# Substitutions in a minibinder against the Trp repressor

The target was the bacterial Trp repressor.

Target sequence: MTDYDELIAVFASTTDTEKMKQLLDELLTPHEKKSVLLRWNLMNDLYQGMPQRGIASKYGISLCKVTRGSRILKQKDSYSRRLLSDKYDDHIQL

Starting binder: SEADRFLLEQLDFMSDVIDRLKAGLITTKQAWQFREAASKKFKDMIEKLKKDPNVEEGKKQIKDVIEINKMMTNVLAEVVKKVENQ

In silico complex, binder last:
């Protein structure tokens, strides 16, 4: 029996973009993929400062989904926030 | 924290209730029943937080729990209004 940690190890070891896409296409339904993408997109908008009600209107979703993303990004050790910081913040190397 | 974990779980739950209501999979009466049951859990969490010896963090967490509980009721009311106007 494969547990959750074993599945996570498969994701962590899949570094090729095309193989990762193939894996997600095989594991997830189209609806599930849209849901995951939506969660990531709204976090991008939150990080960039878009107001929460504006995000809810943009995607036609409830404020509950937007508020969930906001609380995750505000957590002290949020990995999602770290990834978004890498994407959007200036990185000056001295 | 237990309060942050609780809030994330409730946000996921209420998002699912709203999605199912919009899809016609549950009635407005059923959606309000889910909201009422969840609101009781929010009240229980508030009482648990009042007993926490970390008074200042507990006050902040109680404020968050109250605000999100109210927000969920307001969001459901907005969706119900739209569904009933179809």
């Amino acid at each position: 029996m494969t547990d959750y940690d074993e599945l996570i190890a498969v994701f962590a070891s899949t570094t090729d973009t095309e193989k990762m896409k193939q894996l997600l296409d095989e594991l997830l339904t189209p609806h599930e993929k849209k849901s995951v993408l939506l969660r990531w997109n709204l976090m991008n908008d939150l990080y960039q400062g878009m107001p929460q009600r504006g995000i809810a209107s943009k995607y036609g979703i409830s404020l509950c989904k937007v508020t969930r993303g906001s609380r995750i990004l505000k957590q002290k050790d949020s990995y999602s926030r770290r990834l978004l910081s890498d994407k959007y913040d200036d990185h000056i190397q001295l | 924290s237990e309060a942050d974990r609780f809030l994330l779980e409730q946000l996921d739950f209420m998002s699912d209730v709203i999605d199912r209501l919009k899809a016609g999979l549950i009635t407005t009466k059923q959606a309000w029943q889910f909201r009422e049951a969840a609101s009781k859990k929010f009240k229980d969490m508030i009482e648990k937080l009042k007993k926490d010896p970390n008074v200042e963090e507990g006050k902040k967490q109680i404020k968050d729990v109250i605000e999100i509980n109210k927000m969920m009721t307001n969001v459901l009311a907005e969706v119900v209004k739209k569904v009933e106007n179809q």

Every structure and every verdict on binding here is a prediction drawn from a modeled interface, not a measurement.

## 1. D4W

The first mutant replaced binder D4, in helix 1, with tryptophan. The aspartate had formed a salt bridge with target R71. By the model, this mutant was far less likely to bind than the starting design, which remained the current lead. W4 rested against target Q75, the salt bridge vanished, and binder L7 and M14 lost contact with target R71 and C64, respectively. Both the missing charge and the added bulk may have contributed.

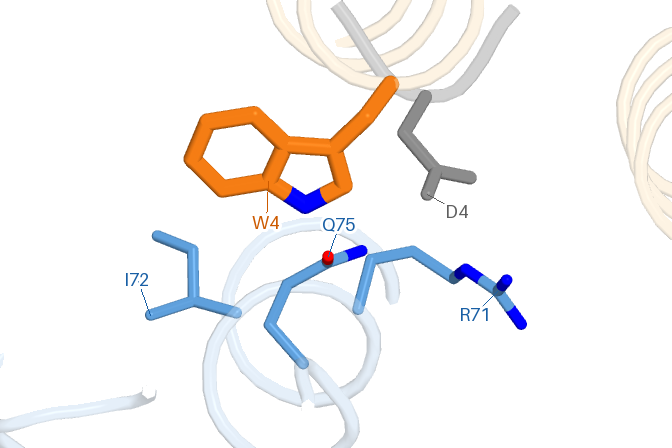
D4W is shown with the old side chain in gray, the new one in orange, and target R71, I72 and Q75 in blue. Dashes in these pictures mark polar contacts in a single prediction; the text goes by what most predictions agree on, which may be fewer bonds.

## 2. S15G

Binder S15, which lay against target K65 from helix 1, became glycine. The predicted likelihood of binding hardly moved, and the substitution was not kept. G15 only grazed target S62, C64 and K65. Among other shifts, binder D16 gained a salt bridge to target K65 while binder D12 lost one to target R68, so gains and losses may have canceled.

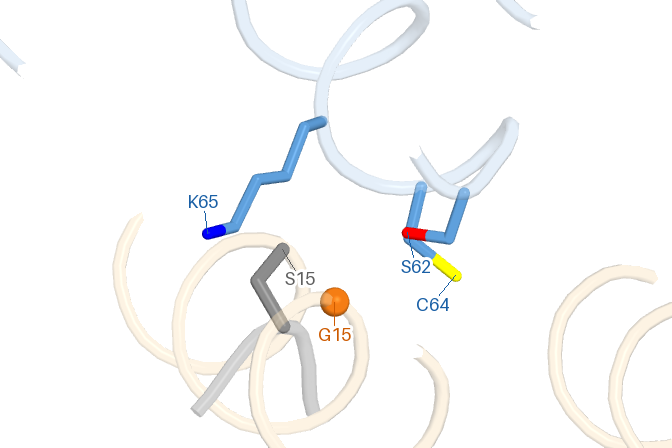
S15G is shown with target S62, C64 and K65.

## 3. L11M

Methionine replaced binder L11, a helix 1 residue nestled against target C64, T67 and R68. Binding became far less likely in the model, so leucine stayed. M11 reached target R71 but left C64, while binder L7 and I68 lost target R71 and binder M71 lost target L63. The longer, unbranched chain probably fitted this site poorly and disturbed its neighbors.

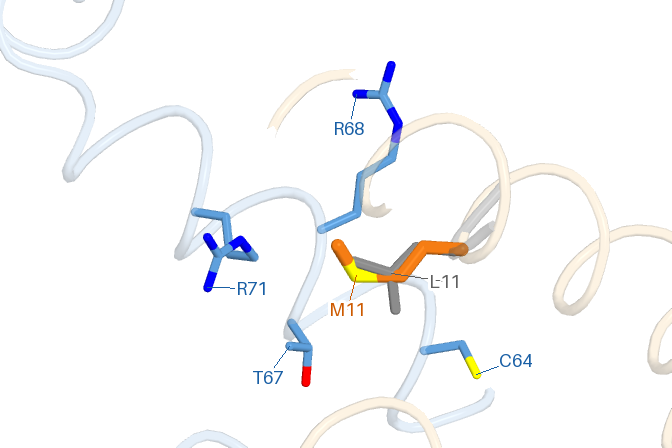
L11M is shown with target C64, T67, R68 and R71.

## 4. I18T

Farther along helix 1, binder I18 packed against target S62 and was changed to threonine. The model judged this mutant far less likely to bind, and it was dropped. T18 made no lasting target contact, and target C64 lost binder M14 while gaining binder V75. The smaller, more polar side chain apparently could not cover the surface that isoleucine had.

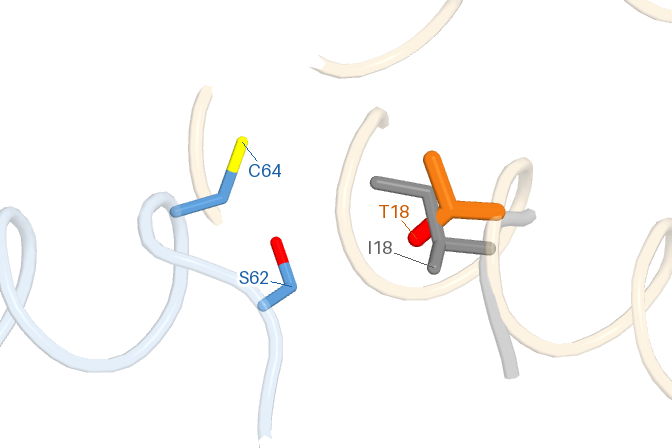
I18T is shown with target S62 and C64.

## 5. V75E

In helix 3, glutamate replaced binder V75, which had touched target L63. This mutant was more likely to bind, by the model, and became the current lead. E75 lay against target S62 and L63 and hydrogen-bonded to the backbone of L63 and C64. These two residues begin a target helix, where exposed backbone NH groups typically welcome a carboxylate, a plausible source of the gain.

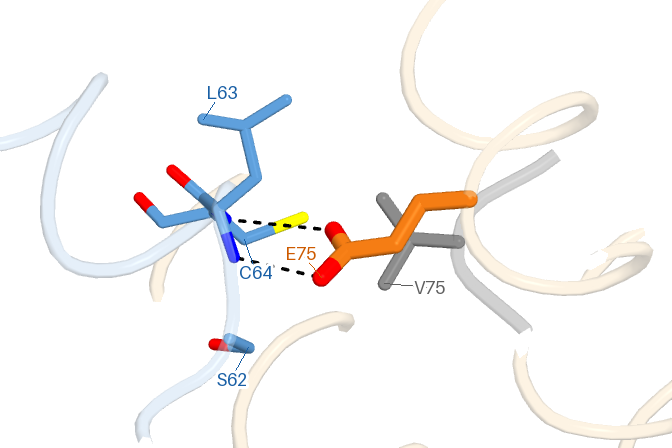
V75E is shown with target S62, L63 and C64.

## 6. M14L

Binder M14, in helix 1 beside target C64, was changed to leucine. Compared with the current lead, the mutant was predicted to be less likely to bind and was set aside. L14 still touched target C64; binder S15 gained a hydrogen bond to target K65, and binder I68 lost target R71. Methionine's flexibility may have mattered, but the contacts gave no clear explanation.

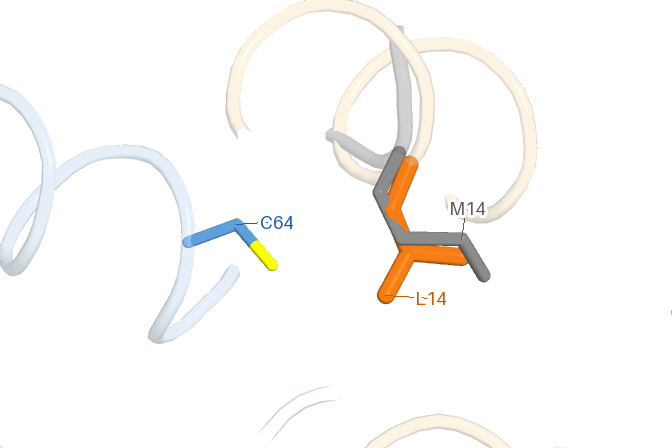
M14L is shown with target C64.

## 7. E78F

Phenylalanine replaced binder E78, which had formed a salt bridge from helix 3 to target R53. The model found binding about as likely as before, and E78 was retained. F78 had no persistent target contact, suggesting that the lost salt bridge had contributed little.

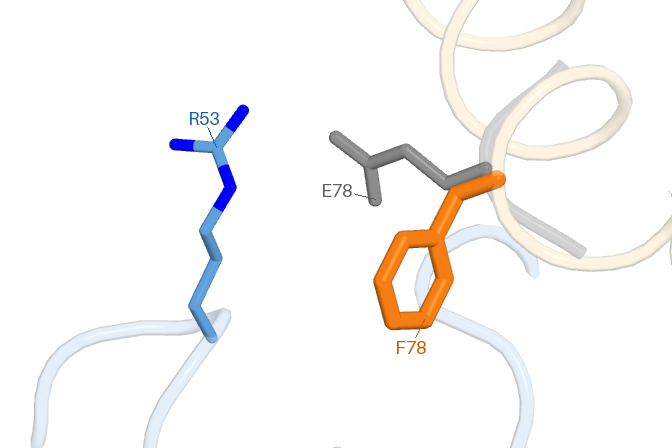
E78F is shown with target R53.

## 8. I68L

Binder I68, resting on target R71 from helix 3, became its isomer leucine. The prediction was essentially unchanged, as was the current lead. L68 only brushed target R71, so close packing at this position seemed dispensable.

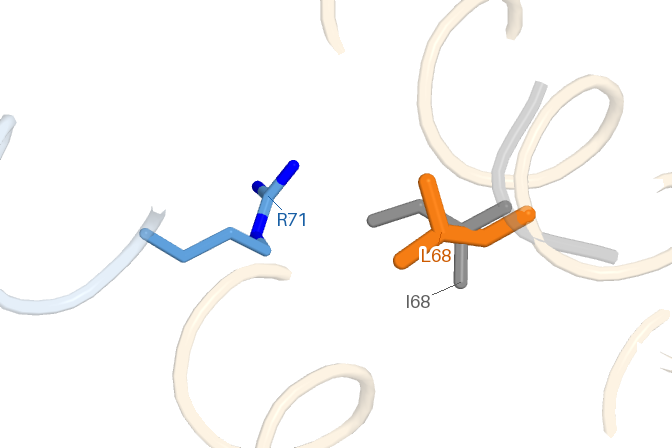
I68L is shown with target R71.

## 9. S15G

Glycine again replaced binder S15, now in the design carrying E75, where the serine only skimmed target S62, C64 and K65. The model rated the mutant more likely to bind, making it the current lead.

G15 skimmed the same residues, but its neighbors rearranged. Binder L8 gained packing against target R68, binder D16 a salt bridge to target K65, and binder D19 contact with target I61. Binder D12 let go of target R68, and binder I68 of target R71. Removing the side chain may have let helix 1 settle in a way that suited E75. A substitution's value evidently depended on its background.

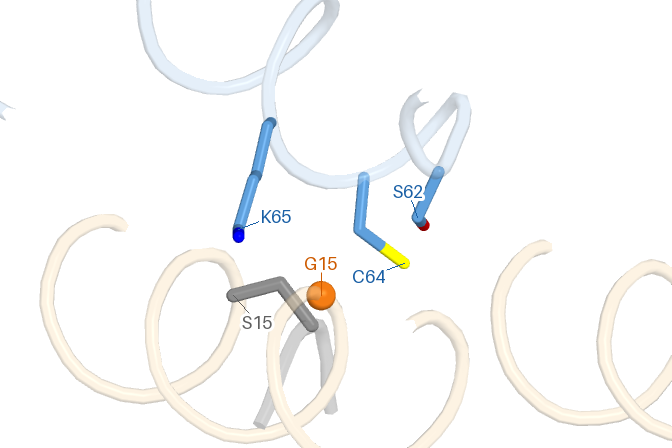
S15G is shown with target S62, C64 and K65.

## 10. K59R

Arginine replaced binder K59, a helix 3 residue with no stable target contact. Binding was neither more nor less likely by the model, and lysine stayed. R59 also found no partner, as might be expected of a conservative change outside the interface.

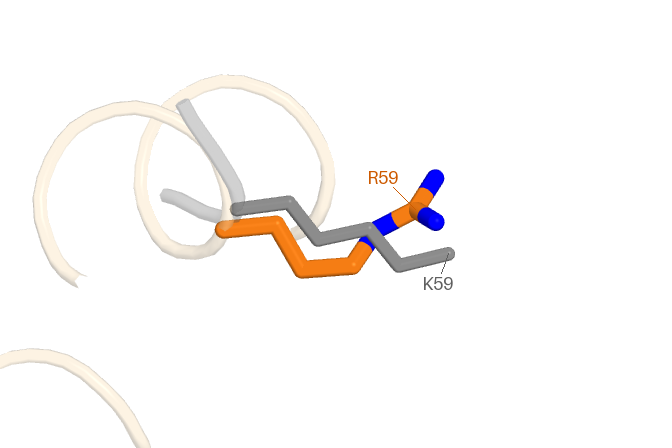
K59R is shown, with no target residue near enough to draw.

## 11. K22M

Binder K22, in helix 1, lightly touched target G60, I61 and S62 before becoming methionine. The mutant was predicted to be about as likely to bind as the current lead and was not adopted. M22 packed against target I61, and binder D19 against target K65, but this extra contact apparently added little.

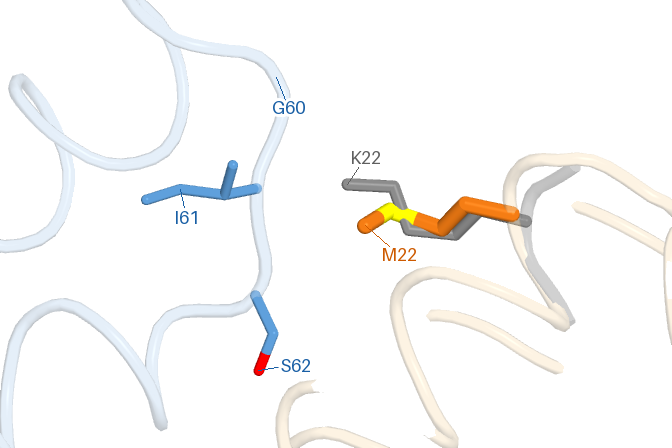
K22M is shown with target G60, I61 and S62.

## 12. D4E

Binder D4, the helix 1 salt-bridge partner of target R71, was lengthened to glutamate. The modeled likelihood of binding held steady, and aspartate was kept. E4 preserved the bridge. Taken with D4W, this suggested that the position suited an acid of either length.

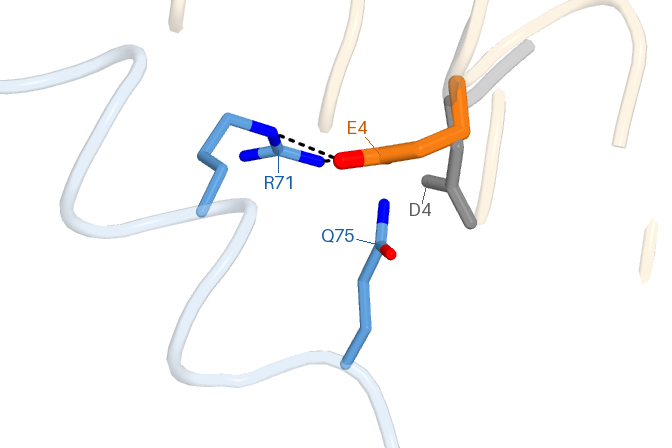
D4E is shown with target R71 and Q75.

## 13. D64E

Binder D64, which paired with target R71 from helix 3, also became glutamate. The model saw no real difference in the chance of binding, so the current lead stood. E64 maintained the salt bridge, presumably because the flexible side chains absorbed the extra length.

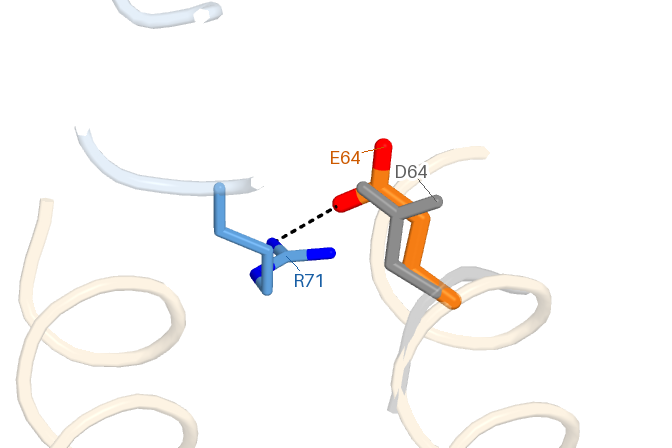
D64E is shown with target R71.

## 14. K51N

In helix 2, asparagine replaced binder K51, which had no regular contact with the target. Binding remained about equally likely in the model, and the substitution was not carried forward. N51 likewise stayed clear of the target, probably explaining why the lost charge mattered little.

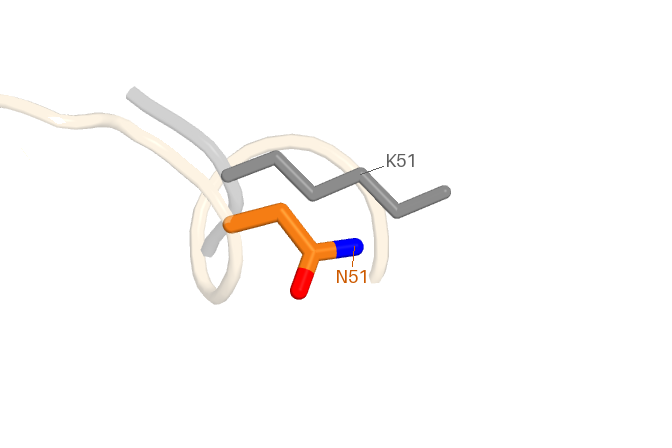
K51N is shown, with no target residue close enough to appear.

## 15. L25E

Binder L25, a loop residue without a steady target partner, became glutamate. This left the prediction much as it was, and leucine remained. E25 formed no lasting contact either, suggesting that added negative charge was of little use without a partner in reach.

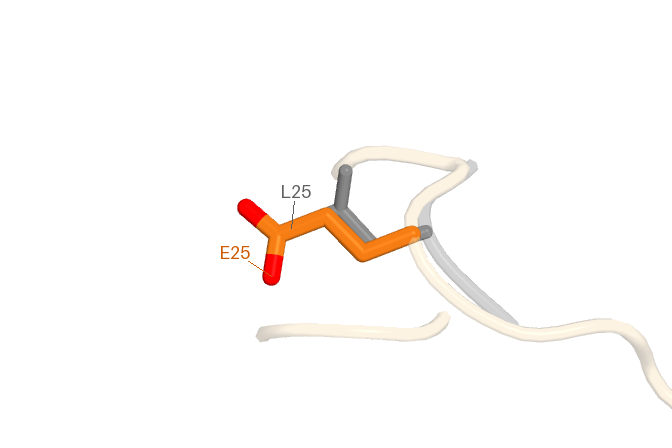
L25E is shown, with no target residue in drawing range.

## 16. L11F

Phenylalanine replaced binder L11 in its helix 1 site against target C64, T67 and R68. By the model, the mutant was less likely to bind, and it was discarded. F11 kept those contacts and added target R71. Target R68 regained binder D12 but lost binder L8, and target S62 traded its hydrogen bond with binder E75 for one with the backbone of binder G15. The larger ring probably pushed its surroundings into a less favorable arrangement.

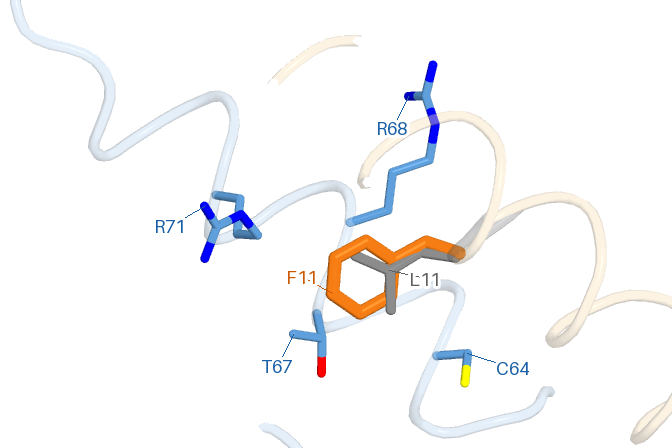
L11F is shown with target C64, T67, R68 and R71.

## 17. L11Q

Binder L11, packed against target C64, T67 and R68, was next changed to glutamine. The predicted likelihood of binding fell, so leucine was retained. Q11 hydrogen-bonded to target T67 and touched R68 but lost C64. Binder L7 and L8 gained target R71, while binder M71 lost target T67. Together with the methionine and phenylalanine mutants, this suggested that the site preferred leucine's compact, branched, nonpolar shape.

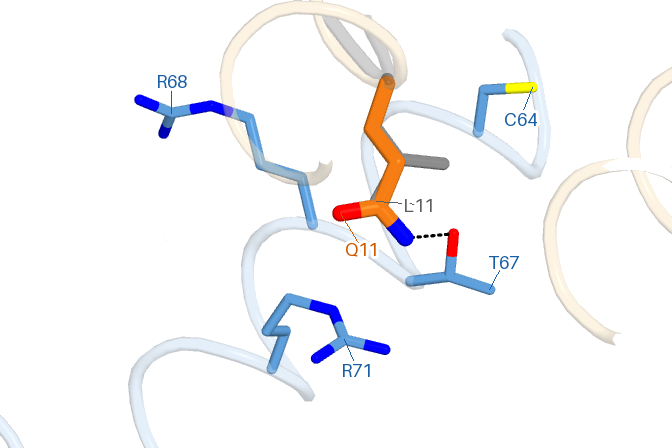
L11Q is shown with target C64, T67, R68 and R71.

## The final design and what the predictions favored

The best design carried V75E and S15G. It had a confidently modeled interface and was predicted to be far more likely to bind than the starting design.

Final binder: SEADRFLLEQLDFMGDVIDRLKAGLITTKQAWQFREAASKKFKDMIEKLKKDPNVEEGKKQIKDVIEINKMMTNELAEVVKKVENQ

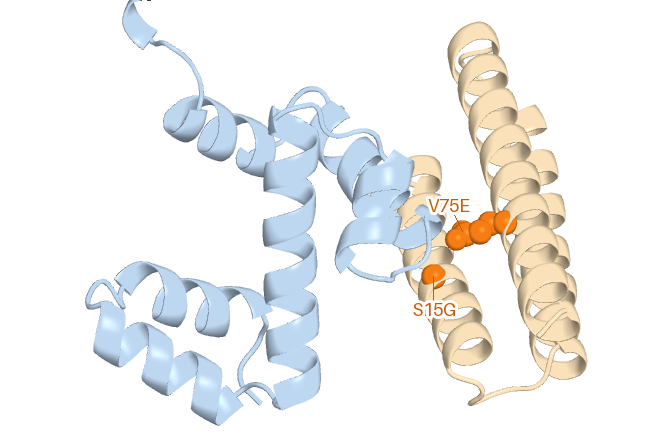
The final complex is shown with the target in pale blue, the binder in pale orange, and the substituted binder positions 15 and 75 as orange spheres.

The predictions favored closely fitted nonpolar side chains on binder helix 1: leucine at 11 against target C64, T67 and R68, isoleucine at 18 against target S62, and methionine over leucine at 14. They also favored glutamate at binder position 75, bonded to the backbone of target L63 and C64, and, with that in place, glycine at 15.

Acidic binder residues met the target's basic ones: D4 and D64 paired with target R71, D16 and D19 with target K65, and D12 with target R39. Either acid served at binder positions 4 and 64, whereas the bridge from binder E78 to target R53 appeared optional.

By the model, the binder changes to avoid were tryptophan at 4, threonine at 18, leucine at 14, and a longer, aromatic or polar residue at 11. Substitutions away from the interface offered no predicted benefit, and extra contacts alone did not ensure one.